The binder covered a patch of strands and flanking loops on the tail terminator from Pseudonocardiaceae, where hydrophobic side chains lay beside polar groups and exposed backbone.

Target: MTPAADALVVLSKALALHLAEAGLVRFPPASPGAGVPCYVEDFPVRDAPDALVLVRLEQGFPSTDLSGYDTPELRVLVRTAATAGWSAGYELAARIRRAVVGARQQTWAAGTDDEVVVLACDANDAGPVREGTDPAGRPVWAVSITINCLEATA

Starting 68-residue minibinder: GLPPERIKTFSYKADNKKEAFERMLNLLKRHAKNSKKLKGAKVTKSEDGKTIILILEKNGIYLIFIFE

Computed backbone of the complex, before any changes:
Amino acid sequence: MTPAADALVVLSKALALHLAEAGLVRFPPASPGAGVPCYVEDFPVRDAPDALVLVRLEQGFPSTDLSGYDTPELRVLVRTAATAGWSAGYELAARIRRAVVGARQQTWAAGTDDEVVVLACDANDAGPVREGTDPAGRPVWAVSITINCLEATA
Amino acid sequence: GLPPERIKTFSYKADNKKEAFERMLNLLKRHAKNSKKLKGAKVTKSEDGKTIILILEKNGIYLIFIFE
């Protein structure tokens, strides 16, 4: 993986692990148990369930000055089956938003290569935002956040 | 690009300010020592135990942590 790709994966994985620790998603997506599988960066191409969560780096990669202090924007996408309606996806997106917004002085993925020190995590919107439907008619909600963080020590 | 601001301030409210301060101080010192990107960063604290400054000298960035 390239250095830039490694940075993207580390940040998104740290958030996905944090959400899994909160019981909101399954991550890695193949983990046993009930609940919505969580993927990072790319939508799964094949054999993915209709309902899923995707964590990805939105606009604005880490600063080119490579200071180790970054203010990335991440987006958490919540997709549900076309037949499930919009309210179910909103409920999960709202729970995810409440679990991360306002975070201060936290360490996500502590003790792993994906460890991230979260100095502040703030929502970019007043609540989950409708992204629209995908080509199969599946509704997608987004939670957009800005994280002030120190990158992993590894 | 580069960040437009060189000083970032974070305010933390905690029921136990001394505990929150010491936890952050230890965390920042560990990262300044062990992180490849933060290696050489300086961590200082105010004498009143309410402020920590992380100084990223190569980048001219100051992160200021205030415990209220």
């Amino acid at each position: 993986m390239t250095p830039a790709a490694d940075a993207l994966v580390v940040l998104s994985k740290a958030l996905a692990l944090h959400l899994a620790e909160a019981g909101l998603v399954r991550f890695p997506p193949a983990s046993p148990g009930a609940g919505v599988p969580c993927y990072v960066e790319d939508f799964p191409v094949r054999d993915a369930p209709d309902a899923l969560v995707l964590v990805r780096l939105e606009q604005g990669f880490p600063s080119t000055d490579l200071s180790g202090y970054d203010t990335p924007e991440l987006r958490v996408l919540v997709r549900t089956a076309a037949t499930a309606g919009w309210s179910a996806g909103y409920e999960l997106a709202a729970r995810i938003r409440r679990a991360v917004v306002g975070a201060r002085q936290q360490t996500w993925a502590a003790g792993t290569d994906d460890e991230v020190v979260v100095l502040a995590c703030d929502a970019n919107d007043a609540g989950p935002v409708r992204e629209g439907t995908d080509p199969a008619g599946r509704p997608v909600w987004a939670v957009s956040i800005t994280i002030n963080c120190l990158e992993a020590t590894a | 690009g580069l960040p437009p601001e060189r000083i970032k301030t974070f305010s933390y409210k905690a029921d136990n300010k001394k505990e929150a301060f010491e936890r952050m101080l230890n965390l920042l010192k560990r990262h300044a020592k062990n992180s490849k990107k933060l290696k050489g960063a300086k961590v200082t604290k105010s004498e009143d135990g309410k402020t920590i400054i992380l100084i990223l000298e190569k980048n001219g960035i100051y992160l200021i942590f205030i415990f209220e």

Every structure and binding outcome here came from computation, not measurement. Mutations always refer to the binder, and each variant was built on the running best, initially the starting design.

## Variant 1: M24Y, I61H

For this variant, binding probably deteriorated sharply. Helix residue M24 had packed against target Q105, while strand residue I61 had grazed target S67 and Y69. A rigid ring may fit poorly at either site, but no reliable pose emerged to show it.

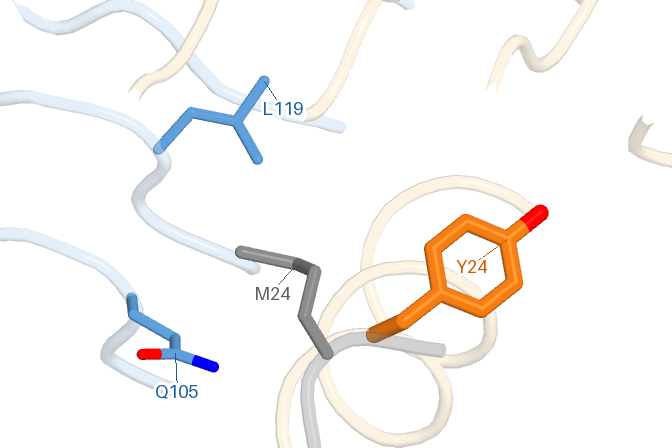
M24Y overlaid on the earlier pose near target Q105 and L119, with the old side chain gray, the new orange and target residues blue. Dashes in these pictures mark polar contacts in a single prediction; only those that persist from model to model count as bonds in the text.

## Variant 2: F10Y, M24W, N59S

Relative to the running best, this trio probably bound far worse. F10, on the first strand, had nestled against target Y69, L119, A120 and N148, and loop residue N59 against target S67. The complex could not be confidently placed, so crowding from the added hydroxyl or tryptophan remained a guess.

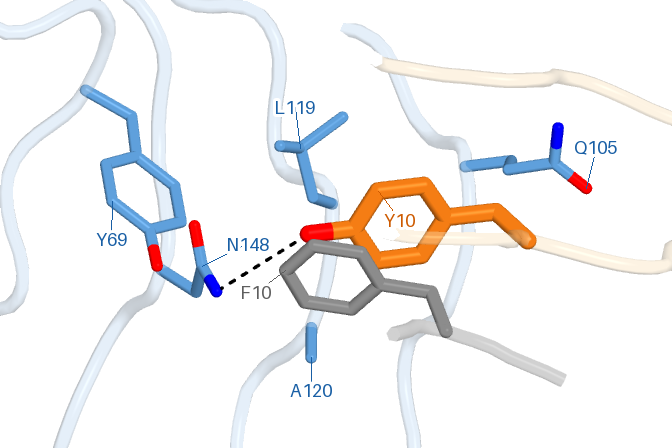
F10Y among target Y69, Q105, L119, A120 and N148.

## Variant 3: F10V, R23K

According to the prediction, these mutations made the binder much worse at holding the target, leaving no dependable pose. Valine has little of phenylalanine's reach, and lysine may not have reproduced the hydrogen bond from helix residue R23 to target Q105.

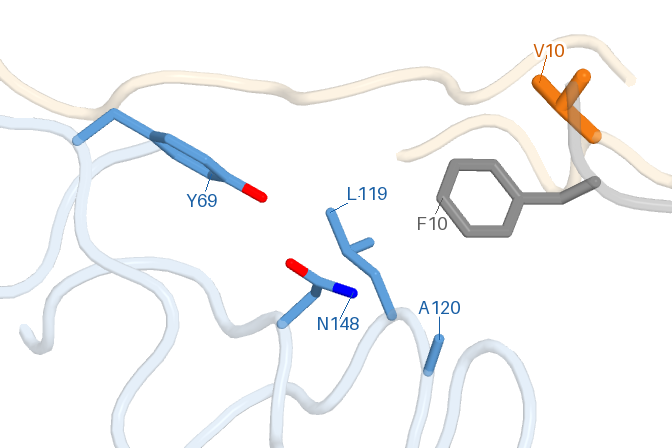
F10V beside target Y69, L119, A120 and N148.

## Variant 4: Y12F, K37R, N59D

Carrying these mutations, the binder formed a far weaker predicted interaction, with uncertain geometry. Strand residue Y12 had hydrogen-bonded to the backbone of target L119, and loop residue K37 had formed a salt bridge with target E151. Arginine keeps the charge, but phenylalanine lacks the hydroxyl, making Y12F a plausible suspect.

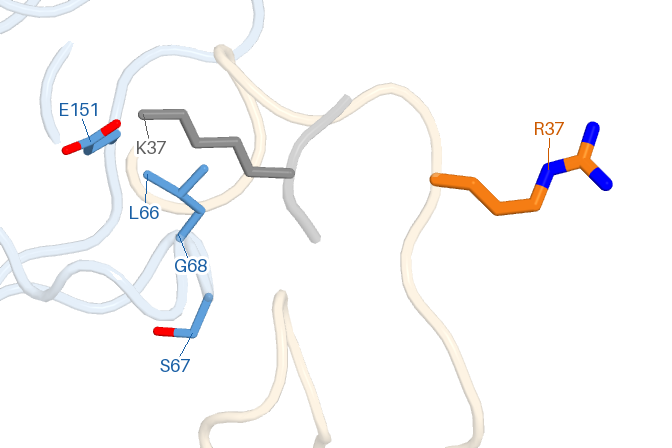
K37R overlaid on the earlier pose near target L66, S67, G68 and E151.

## Variant 5: L2I, F10Y, L38Y

This set was predicted to be highly unfavorable for binding. L2 had made no steady contact, whereas loop residue L38 had rested on target G68 and L150. Either new tyrosine might have crowded a hydrophobic contact, though no trustworthy pose was available.

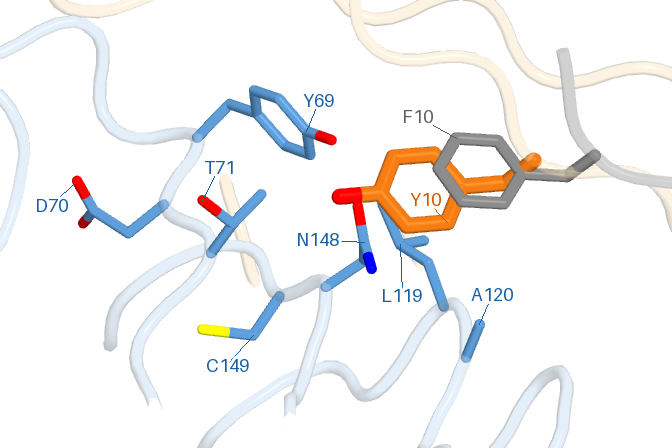
F10Y overlaid on the earlier pose near target Y69, L119, A120 and N148.

## Variant 6: M24L, L63I

This pair weakened predicted affinity and left the pose unresolved. M24 had lain against target Q105, and L63, on the fourth strand, against target Y69. Both swaps preserved hydrophobicity but changed branching, suggesting that shape mattered.

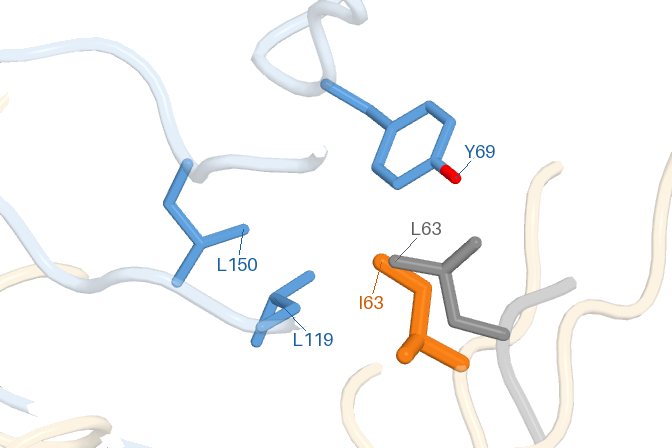
L63I near target Y69, L119 and L150.

## Variant 7: A20S, N34K

With these helix mutations, binding probably improved greatly. S20 kept alanine's backbone hydrogen bond to target Q105 and added another through its small hydroxyl side chain. Where N34 had only brushed target T153, K34 formed a salt bridge with target E115. Either could have driven the gain, and both were carried forward.

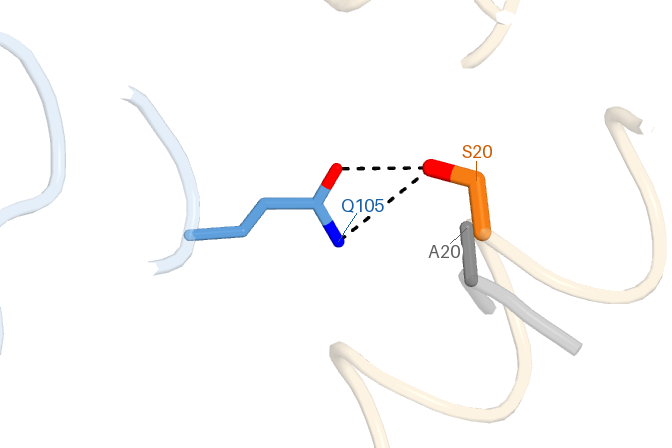
A20S beside target Q105.

## Variant 8: R23K, L56K

Compared with the new running best, this pair probably bound far worse. R23 now scarcely reached target Q105, and strand residue L56 only skimmed target S67 and Y69. Such slight contacts did not explain the drop, and the variant had no reliable pose.

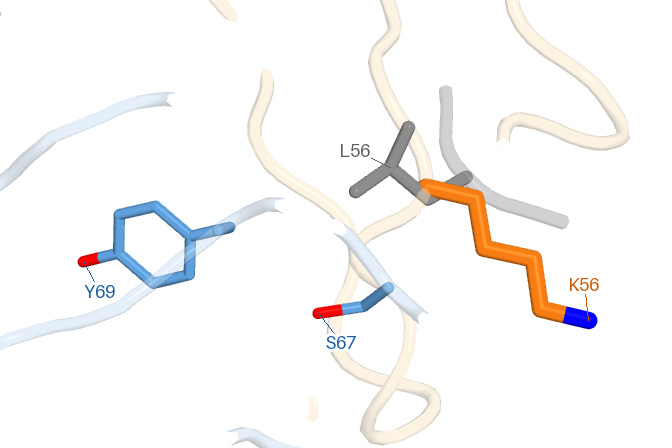
L56K overlaid on the earlier pose near target S67 and Y69.

## Variant 9: R23K, L27M

The prediction had this pair holding the target better. K23 packed against target Q105 and hydrogen-bonded to its backbone. One helical turn along, L27 had touched target Q105 and V117, while the more flexible M27 touched Q105 and Q106. Both were kept, so R23K was evidently acceptable in the right company.

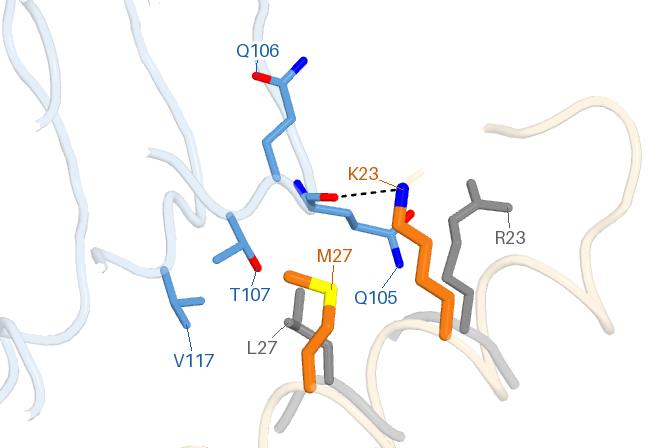
L27M and R23K near target Q105, Q106, T107 and V117.

## Variant 10: L38M, L56K

With this pair, the modelled interaction was much weaker than that of the running best. L56 had been packing against target S67, which L38 barely reached. Lysine may have disturbed that packing, but without a credible pose the cause stayed open.

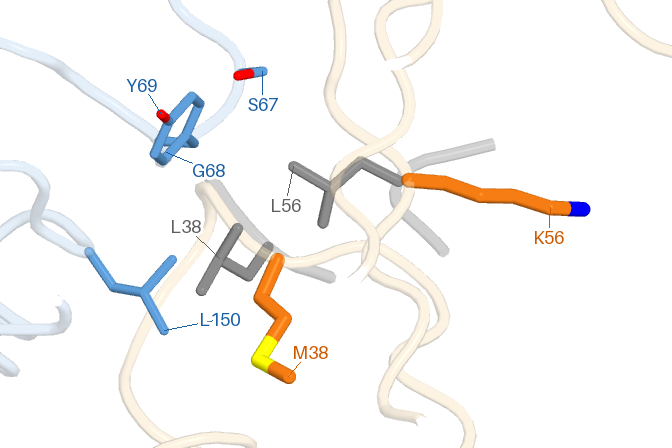
L38M and L56K overlaid on the earlier pose near target S67, G68, Y69 and L150.

## Variant 11: K34E, I61V

These mutations were computed to be very unfavorable for binding. Position 34 only grazed target T153 before and after, and the shorter V61 lost a faint contact with target S67. Elsewhere, K23 and M27 let go of target Q105, despite new packing on target V117 and L150. Repulsion from target E115 was conceivable, although K34's salt bridge had already lapsed.

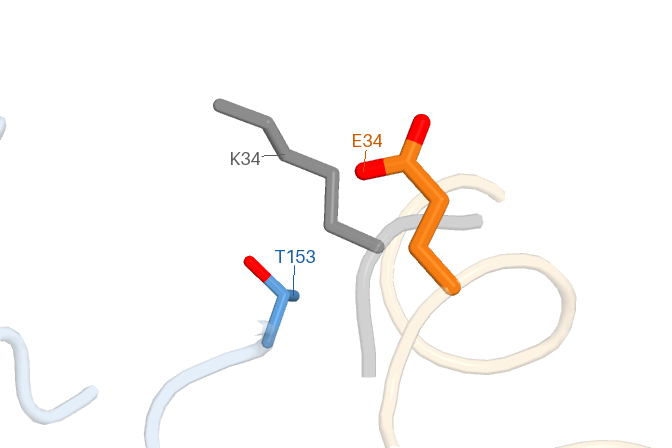
K34E beside target T153.

## Variant 12: K34N, N59D

This pair lowered the expected affinity. Yet N34 packed more closely on target T153, and D59 touched target D65, L66 and S67, hydrogen-bonding to S67's backbone and side chain. The added contacts did not explain the loss; perhaps each mutation was hurt by shifting charge toward negative near an acidic surface.

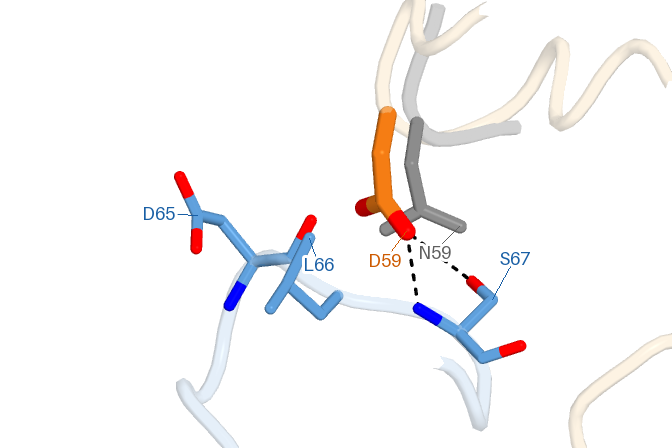
N59D beside target D65, L66 and S67.

## Variant 13: H31V, L56K, N59P

For this variant, binding probably improved. Helix residue H31 had touched target V117, L150, E151 and A152 and hydrogen-bonded to E151's backbone, whereas V31 touched only L150. Binder S35 now bonded to both backbone and side chain of target E151, possibly using the vacated room, and M27 gained target V117.

P59 stayed against target S67, K56 lost steady contact, and L54 left target L150. All three mutations were retained, including L56K, despite its two earlier setbacks.

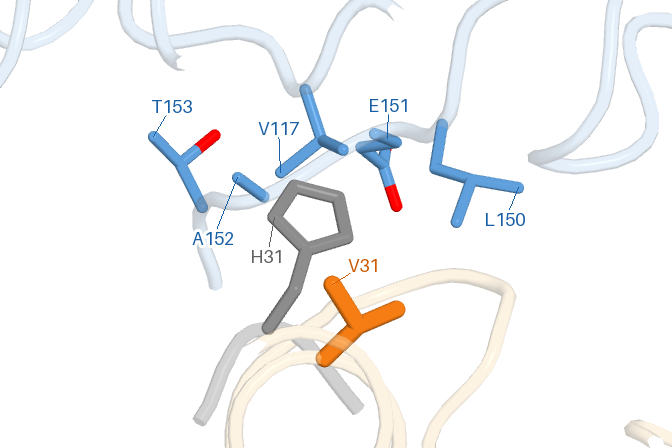
H31V near target V117, L150, E151, A152 and T153.

## Variant 14: Y12H, S20A, P59F

Against the running best, this trio probably bound much worse. H12 hydrogen-bonded to target Q105 but lost tyrosine's packing on target R104 and its bond to the backbone of target L119. A20 gave up serine's extra bond to Q105, while F59 still touched target S67. Binder K36 also lost a backbone bond to target E151. The missing hydroxyls offered a likely explanation.

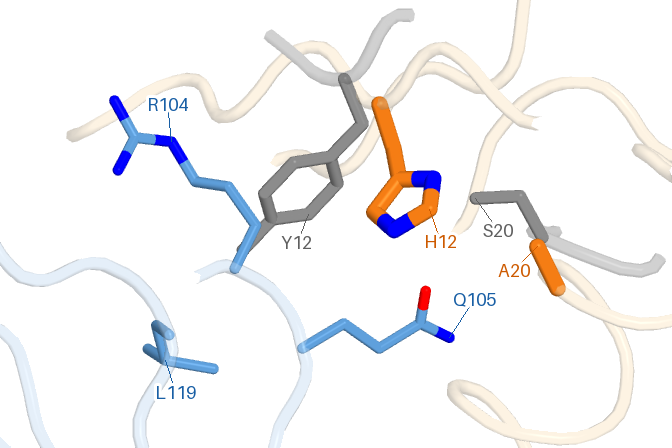
Y12H and S20A near target R104, Q105 and L119.

## Variant 15: K34T, K36Y

By the prediction, these mutations left the binder far worse at holding the target. K34 and loop residue K36 had made backbone-to-backbone hydrogen bonds with target A154 and T153, respectively. New side chains could disrupt such pairing by bending the chain differently, but no firm pose confirmed this.

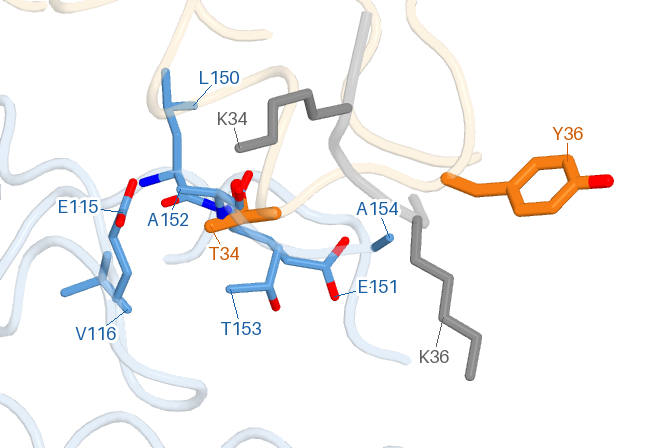
K36Y and K34T overlaid on the earlier pose near target E115, E151, T153 and A154.

## Variant 16: S11V, I55T

Carrying this pair, the binder made a stronger predicted interaction. Neither strand position steadily touched the target before or after. L54 regained target L150 while I61 lost target S67, so the effect was presumably indirect, perhaps through valine's preference for strands. Both mutations joined the running best.

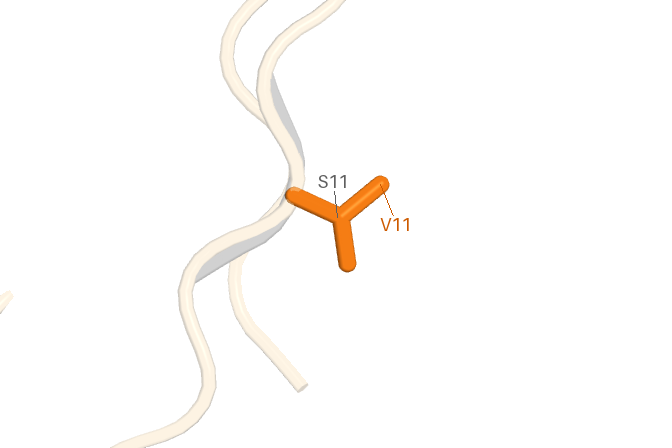
S11V, with no target residue close enough to be drawn.

## Variant 17: S20L, P59H

This pair was predicted to be strongly unfavorable for binding, with no convincing pose. Leucine is bulkier than S20 and cannot make its side-chain hydrogen bond to target Q105. Histidine also removed proline's constraint on the loop beside target S67.

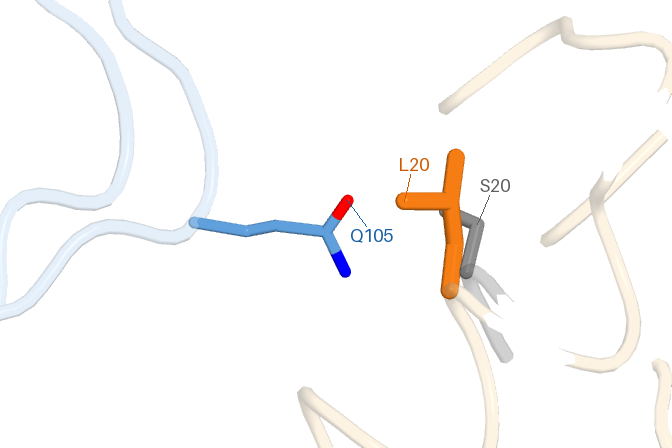
S20L beside target Q105.

## Variant 18: Y12W, L28P, F67L

These mutations greatly weakened modelled affinity and left the placement uncertain. Tryptophan lacks the hydroxyl suited to the backbone of target L119. Binder L28 and F67 had barely met target L150 and Q105, respectively, but proline within the helix could have damaged the fold itself.

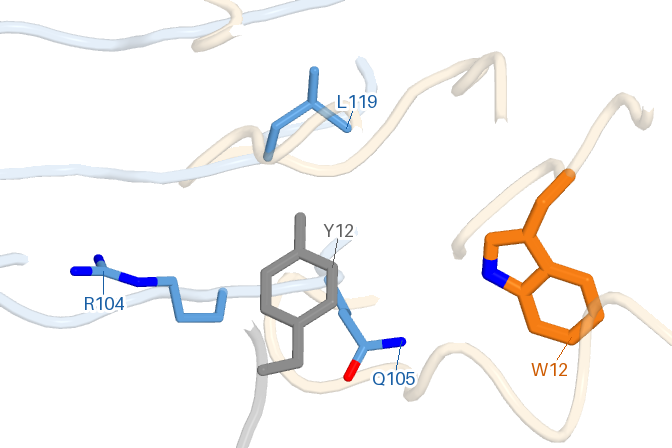
Y12W overlaid on the earlier pose near target R104, Q105 and L119.

## Variant 19: F10L, L38S, L63W

For this trio, binding probably deteriorated severely, and the pose shifted. L10 kept target L119 and A120 but lost Y69 and N148. S38 abandoned target G68 and L150, and W63 moved from target Y69 to L119 and N148. Binder S35 and K36 lost their hydrogen bonds to target E151, which a new salt bridge from K37 apparently could not offset.

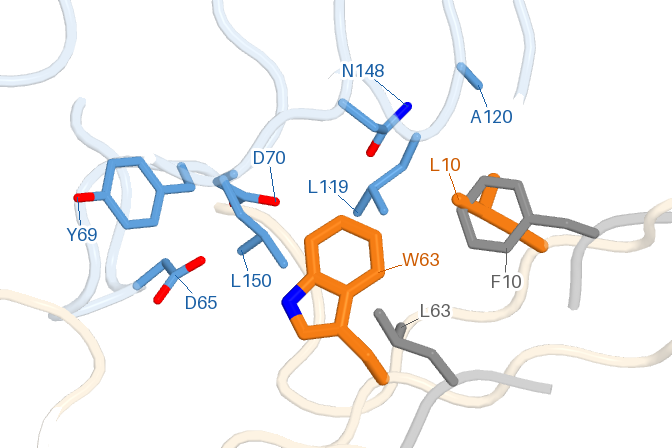
F10L and L63W near target Y69, L119, A120, N148 and L150.

## What this target wants

The overall best was variant 16, carrying S11V, A20S, R23K, L27M, H31V, N34K, I55T, L56K and N59P. Its interface was confidently modelled, and its predicted binding far exceeded the start's.

Final sequence: GLPPERIKTFVYKADNKKESFEKMLNMLKRVAKKSKKLKGAKVTKSEDGKTIILTKEKPGIYLIFIFE

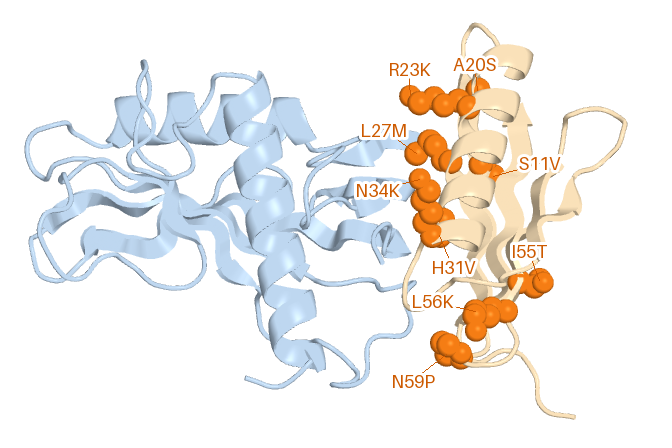
The final complex, with the target pale blue, the binder pale orange and side chains that differ from the start as orange spheres.

The predictions favored a hydrophobic sheet face, with binder F10 against target Y69, L119, A120 and N148, supported by I61, L63 and F65. They also favored tyrosine at binder position 12, able to reach the backbone of target L119. Around target Q105, the preferred helix offered a small hydrogen-bonding serine at 20, lysine at 23 and flexible methionines at 24 and 27, with R30 pairing with target E115.

Target L150 was covered by the binder's aliphatic V31, L38 and L54. Binder S35, K36 and K37 supplied hydrogen bonds to target E151, while R6 and P59 met target S67.

The predictions disfavored variants that replaced F10, Y12, S20, M24 or L38, or added acids at binder positions 34 or 59. Since mutations always came in groups, these were tendencies rather than isolated effects, and extra contacts alone did not guarantee better predicted binding.